Biochemist: The site on this bacterial ferredoxin combines a hydrophobic patch around cysteine-bearing loops with exposed backbone, serines and acidic side chains. How does a nanobody cover the greasy part while satisfying the polar groups beside it?

The target sequence is MADKTKRLPDNVAGKYYVDEGCIGCNLCVNTAPTVFAMNADEKAYVKKQPEPGELQDVQAALESCPVSAIGDDGT

The starting nanobody is QLQLVESGGGLVQAGGSLRLSCTASGSSFIMGWFRQGPGKEREFVAVIHFDIGFIYYVDSVKGRFTISRDNAKNTLYLQMNSLKSEDTAVYYCAARVGGHHHDEHYWGKGTRVTVSS

Predicted structure:
């Protein structure tokens, strides 16, 4: 489970976030490119909170993250 | 209930090789290796996502370690070459069953690897 107290500062505020445990594997960006992006430190972050039509891809990214760095309890 | 049993750990000199095995009692779609060195927190080593064939390694082991699976035996491997003293740790097999949001995460008991110089 991701830890919202360790969320990366680049995240747009909201329900979804990436925490400090991100290993930079790019899987979430490839899975949900309208929501996730990579920062200059090669960590993923939420660049936009998902609209209803984007939720399936975001859930797939959250479920596939190998280190469980994506959370959905940010609010 | 998924059970994971690691084996293959031991004492090896720097520059040597070891192959770790993890036998799972059932299927999972993501398996990986983590390790915990003396006085450190558990850290990620390698992962394989079987459905999409995705493989990723932590930078410190890239080019030296290879993760693989024998599907017929539900067995995950970690081939560790060019071992360094920094690789000394208890190595844990991990698996996820189902999605991250409501999935169950399973851990083995670990196998100890000691790299002497």

Structural biologist: We can compare variants, though every structure and outcome here is a computed prediction, untested by experiment. Numbering runs sequentially along each chain rather than by an antibody scheme, and all mutations are in the binder.

Biochemist: The first trial is D103→A, in the CDR3 loop. What happens?

Structural biologist: It ranks worse than the start, which we keep. D103 has no steady target contact, yet the variant cannot be placed reliably. The contacts do not explain why.

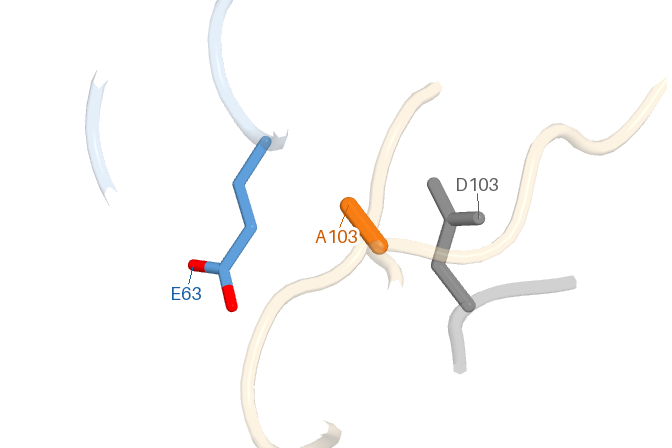
D103→A near target E63, with the old side chain gray, the new one orange and target residues blue. Throughout, dashed lines are the polar contacts of just the one model drawn; the text counts only contacts that most of the models share.

Biochemist: And H100→K, in the same loop?

Structural biologist: The ranking hardly moves, so the start stays. H100 rests against target L62 and S68 and hydrogen-bonds to the I70 backbone, while lysine only grazes target E63. Binder H101 also loses its bond to target D72, so these contacts seem dispensable here.

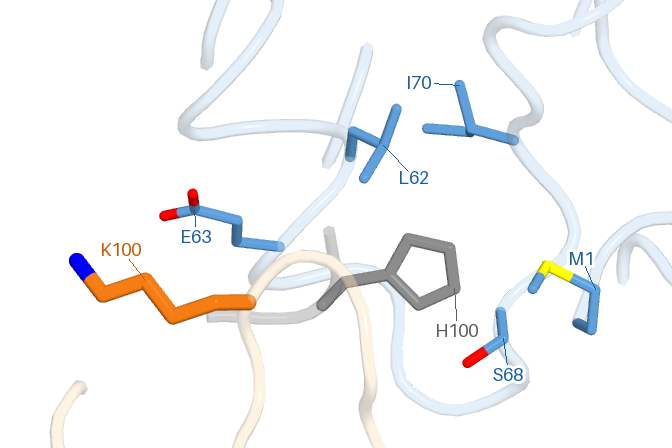
H100→K with target L62, E63, S68 and I70.

Biochemist: What about F54→Y in CDR2, with G99→A and H101→F?

Structural biologist: Together they are predicted to weaken binding, and are dropped. Beforehand, F54 covers target C25 and L27, G99 brushes target E63, and H101 bonds to target D72. Afterwards no dependable complex emerges, and no single mutation can be blamed.

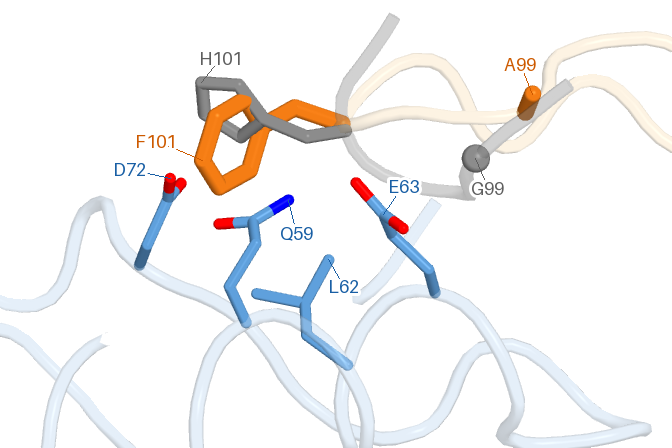
H101→F and G99→A with target Q59, L62, E63 and D72.

Biochemist: How do I30→M in CDR1, R96→I and H100→L fare?

Structural biologist: They rank better, giving a new best design so far. M30 keeps the contact with target S64 and also reaches P66, which may suit its longer, flexible side chain. However, I96 gives up arginine's hydrogen bonds to target S68 and the E63 and C65 backbone, and L100 has no lasting contact. The trial does not isolate the source of the gain.

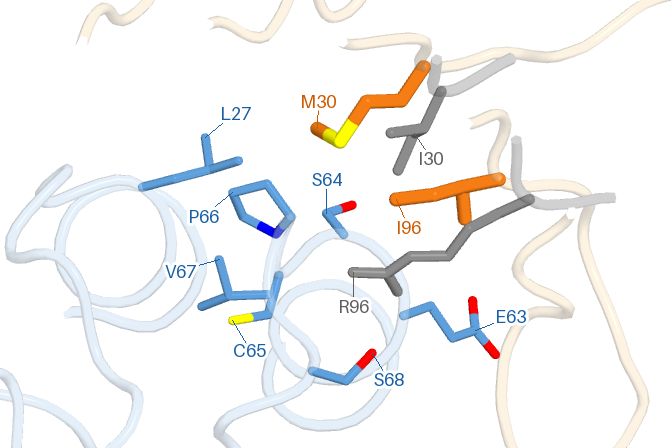
R96→I and I30→M with target E63, S64, C65, P66 and S68.

Biochemist: On that design, what does Y56→V do?

Structural biologist: It ranks far worse, with no convincing placement, so tyrosine stays. Y56 lies against target I23 and C25 and hydrogen-bonds to the I23 backbone. Valine lacks the hydroxyl and is probably too short to cover that surface.

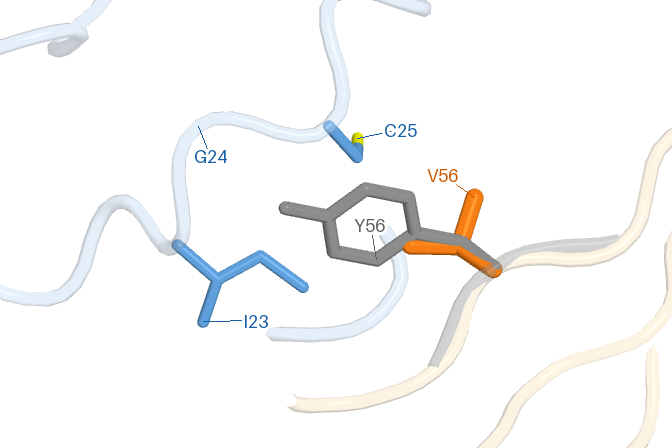
Y56→V overlaid on the earlier design's pose, with target I23, G24 and C25.

Biochemist: And H101→W, D103→R and H105→Q together?

Structural biologist: Predicted binding is about the same, and none is kept. W101 leans on target Q59, and R103 replaces an acid near target E63 with hydrogen bonds to S68 and the E63 and C65 backbone. Q105 loses histidine's bond to target S68, so gains and losses may cancel.

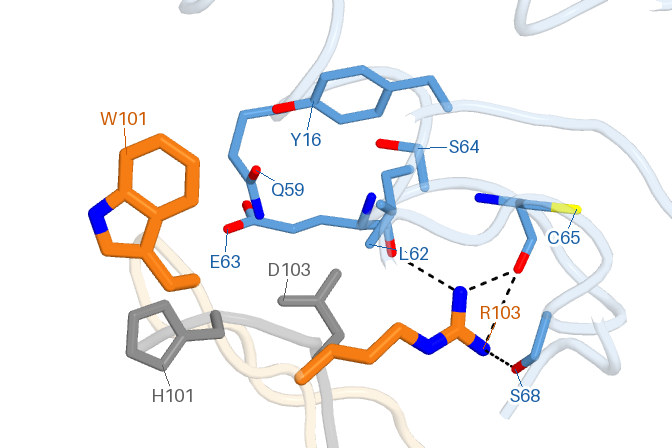
D103→R and H101→W with target Q59, E63, C65 and S68.

Biochemist: What about H49→T, in CDR2?

Structural biologist: The modelled interaction gets much weaker, and histidine stays. H49 only skims target S64 in this design, yet the threonine variant finds no reliable position. So light a contact does not explain the size of the loss.

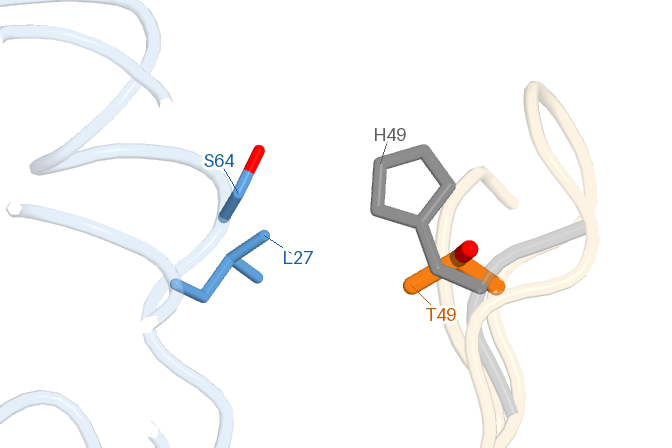
H49→T overlaid on the earlier design's pose, with target L27 and S64.

Biochemist: How does D103→S do?

Structural biologist: It is predicted to strengthen binding and is carried forward. Aspartate holds a negative charge close to target E63. Serine removes that charge and hydrogen-bonds to target S68 and the C65 backbone, while its own backbone bonds to target L62 and S68. The backbone of binder G99 and L100 also engages target Q59. Relieving repulsion plausibly lets the loop settle.

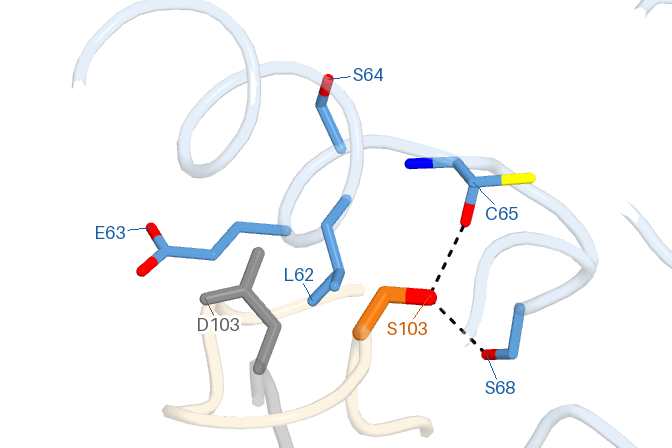
D103→S with target L62, E63, C65 and S68.

Biochemist: What happens with V47→M, at the edge of CDR2?

Structural biologist: It ranks worse and is set aside. Both side chains touch target P66, and binder F44 even gains contact there, so the contacts offer no clear reason.

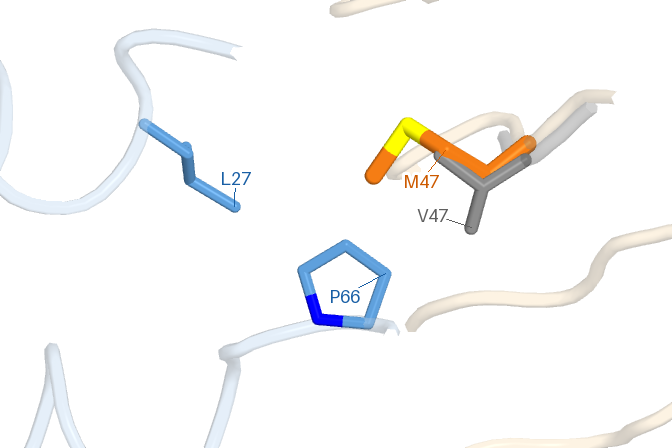
V47→M with target L27 and P66.

Biochemist: And V47→I?

Structural biologist: That is also predicted to weaken binding, so valine remains. Isoleucine still meets target P66, but the space may be too snug for an extra carbon.

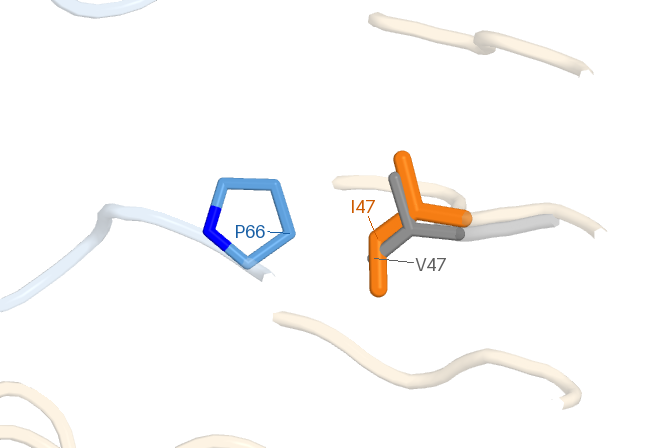
V47→I with target P66.

Biochemist: What about V47→L with G98→F?

Structural biologist: The pair ranks far worse and is discarded. V47 sits on target P66 and G98 grazes target E63, whereas the variant has no credible docking arrangement. Added bulk at either position could be responsible.

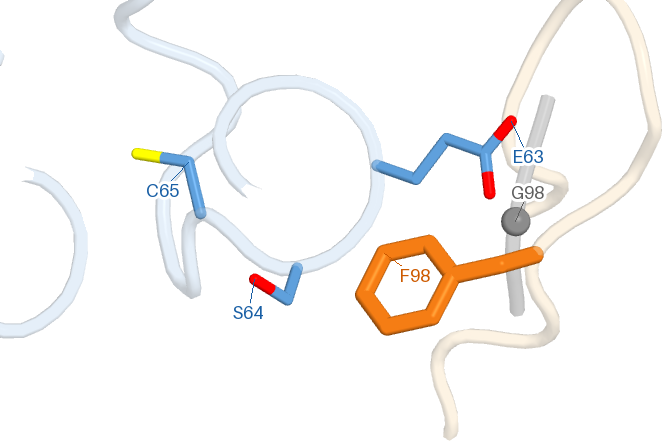
G98→F overlaid on the earlier design's pose, with target E63, S64 and C65.

Biochemist: What does S103→A do?

Structural biologist: It ranks about level with the best design so far, which keeps serine. Alanine loses the side-chain hydrogen bonds but retains its backbone bonds to target L62 and S68. Serine's advantage over aspartate therefore probably owes little to its hydroxyl. Context seems to matter too, since alanine ranks below aspartate in the starting design.

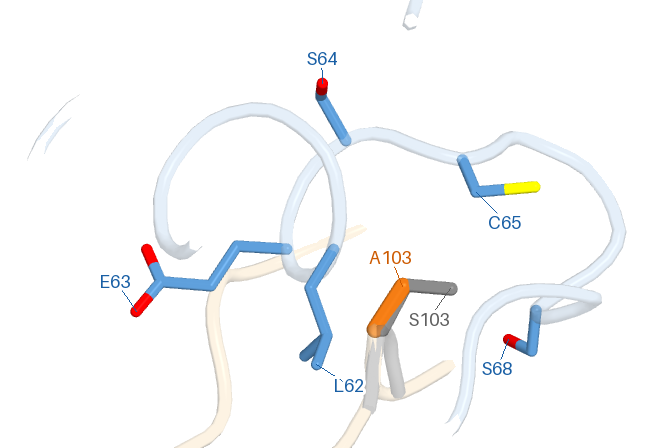
S103→A with target L62, E63, C65 and S68.

Biochemist: And I96→R with G98→R?

Structural biologist: The modelled interaction gets stronger, and both are kept. Where isoleucine makes only glancing contact, R96 again hydrogen-bonds to target S68 and the E63 and C65 backbone. R98 adds a salt bridge to target E63, which glycine cannot offer. Arginine suits both carbonyl oxygens and carboxylates, but the mutations come together and the binder shifts, taking its M30 off target P66, so neither earns sole credit.

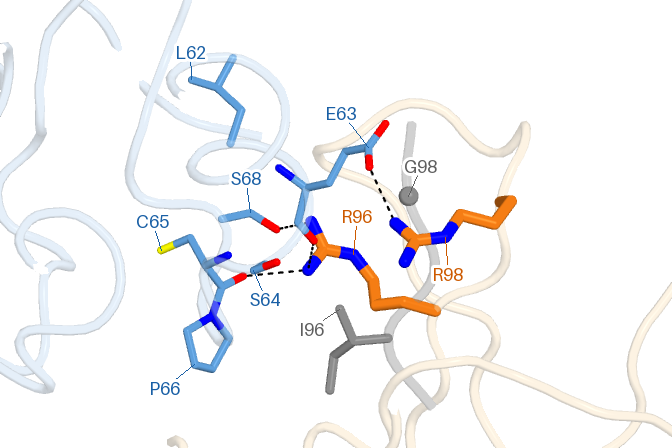
I96→R and G98→R with target E63, C65, P66 and S68.

Biochemist: How about F54→H with Y56→L?

Structural biologist: Predicted binding weakens sharply, and neither is kept. The original rings cover target I23, C25 and L27, and without them the binder's placement is uncertain. A smaller polar ring and a shorter aliphatic chain probably cover this patch poorly.

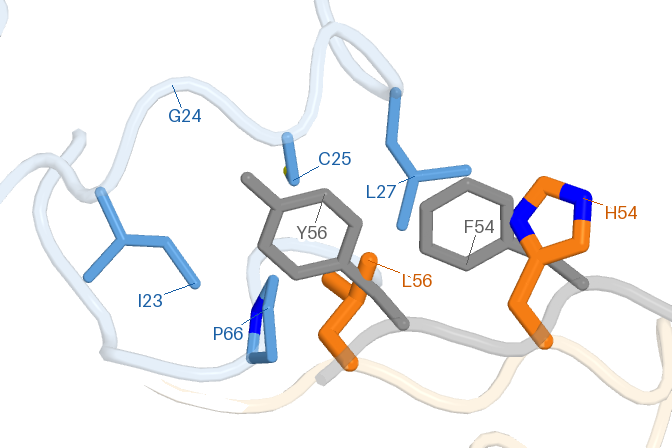
Y56→L and F54→H overlaid on the earlier design's pose, with target I23, C25 and L27.

Biochemist: What does H49→Q give?

Structural biologist: A worse ranking, so histidine stays. H49 now hydrogen-bonds to target S64, which glutamine scarcely reaches. With threonine also unfavorable, the ring's shape may matter beyond simple polarity.

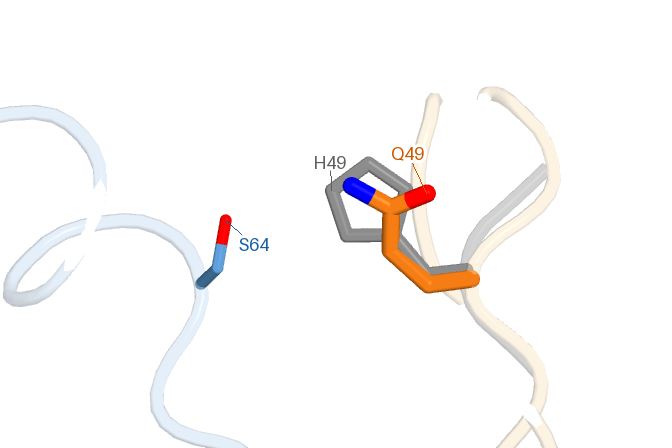
H49→Q with target S64.

Biochemist: And S28→A in CDR1, with R98→P?

Structural biologist: The modelled interaction is essentially unchanged, and the pair is not adopted. Position 28 has no steady contact either way. Proline loses the salt bridge to target E63, while the backbone of binder H102 gains a bond to target S68. That bridge appears replaceable.

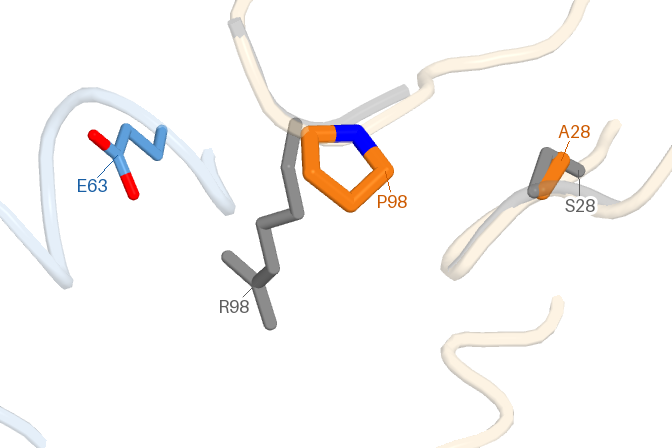
R98→P and S28→A with target E63.

Biochemist: What about H105→E, near the end of CDR3?

Structural biologist: It ranks better and becomes the best design so far. H105 hydrogen-bonds to the backbone of target P66, whereas glutamate merely brushes target S68. Binder R96 takes over the P66 bond, although binder Y56 loses its bond to target I23. The benefit may be indirect, through the positioning of R96.

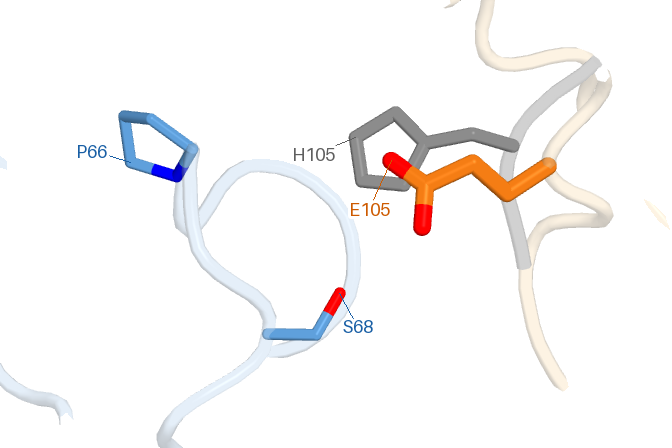
H105→E with target P66 and S68.

Biochemist: And F54→L?

Structural biologist: It is predicted to weaken binding greatly, so phenylalanine stays. Leucine keeps contact with target L27 but loses C25, and binder Y56 regaining its bond to target I23 does not compensate. The broad ring seems necessary to span both residues.

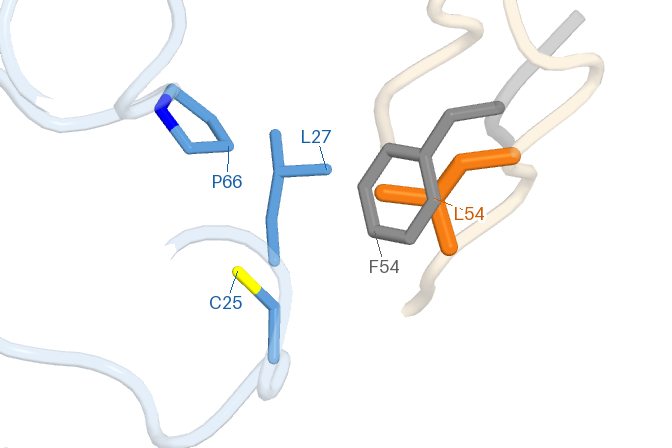
F54→L with target C25, L27 and P66.

Biochemist: Which design is best overall?

Structural biologist: The one carrying I30→M, G98→R, H100→L, D103→S and H105→E, with R96 as at the start. It ranks far better than the starting nanobody, and its interface is predicted with confidence.

Its sequence is QLQLVESGGGLVQAGGSLRLSCTASGSSFMMGWFRQGPGKEREFVAVIHFDIGFIYYVDSVKGRFTISRDNAKNTLYLQMNSLKSEDTAVYYCAARVRGLHHSEEYWGKGTRVTVSS

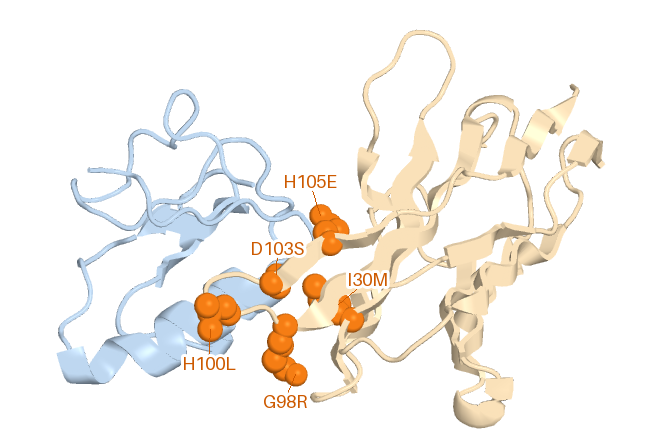
The whole final complex, with the target pale blue, the binder pale orange and side chains that differ from the start as orange spheres.

Biochemist: So what does this target want from a binder?

Structural biologist: The predictions favor aromatic cover for target I23, C25 and L27, supplied by binder F54 and Y56. They favor a compact V47 against target P66, alongside the untested F44, and histidine at binder position 49 facing target S64.

On the polar side, the favored design offers R96 as a hydrogen-bond donor to target S68 and the nearby backbone, with a small neutral residue at binder position 103 and glutamate rather than histidine at 105. Binder positions 98 and 100 look more tolerant, and the contribution of M30 is never isolated. The predictions argue against shrinking the aromatics, enlarging V47, replacing H49 or holding an acidic side chain close to target E63.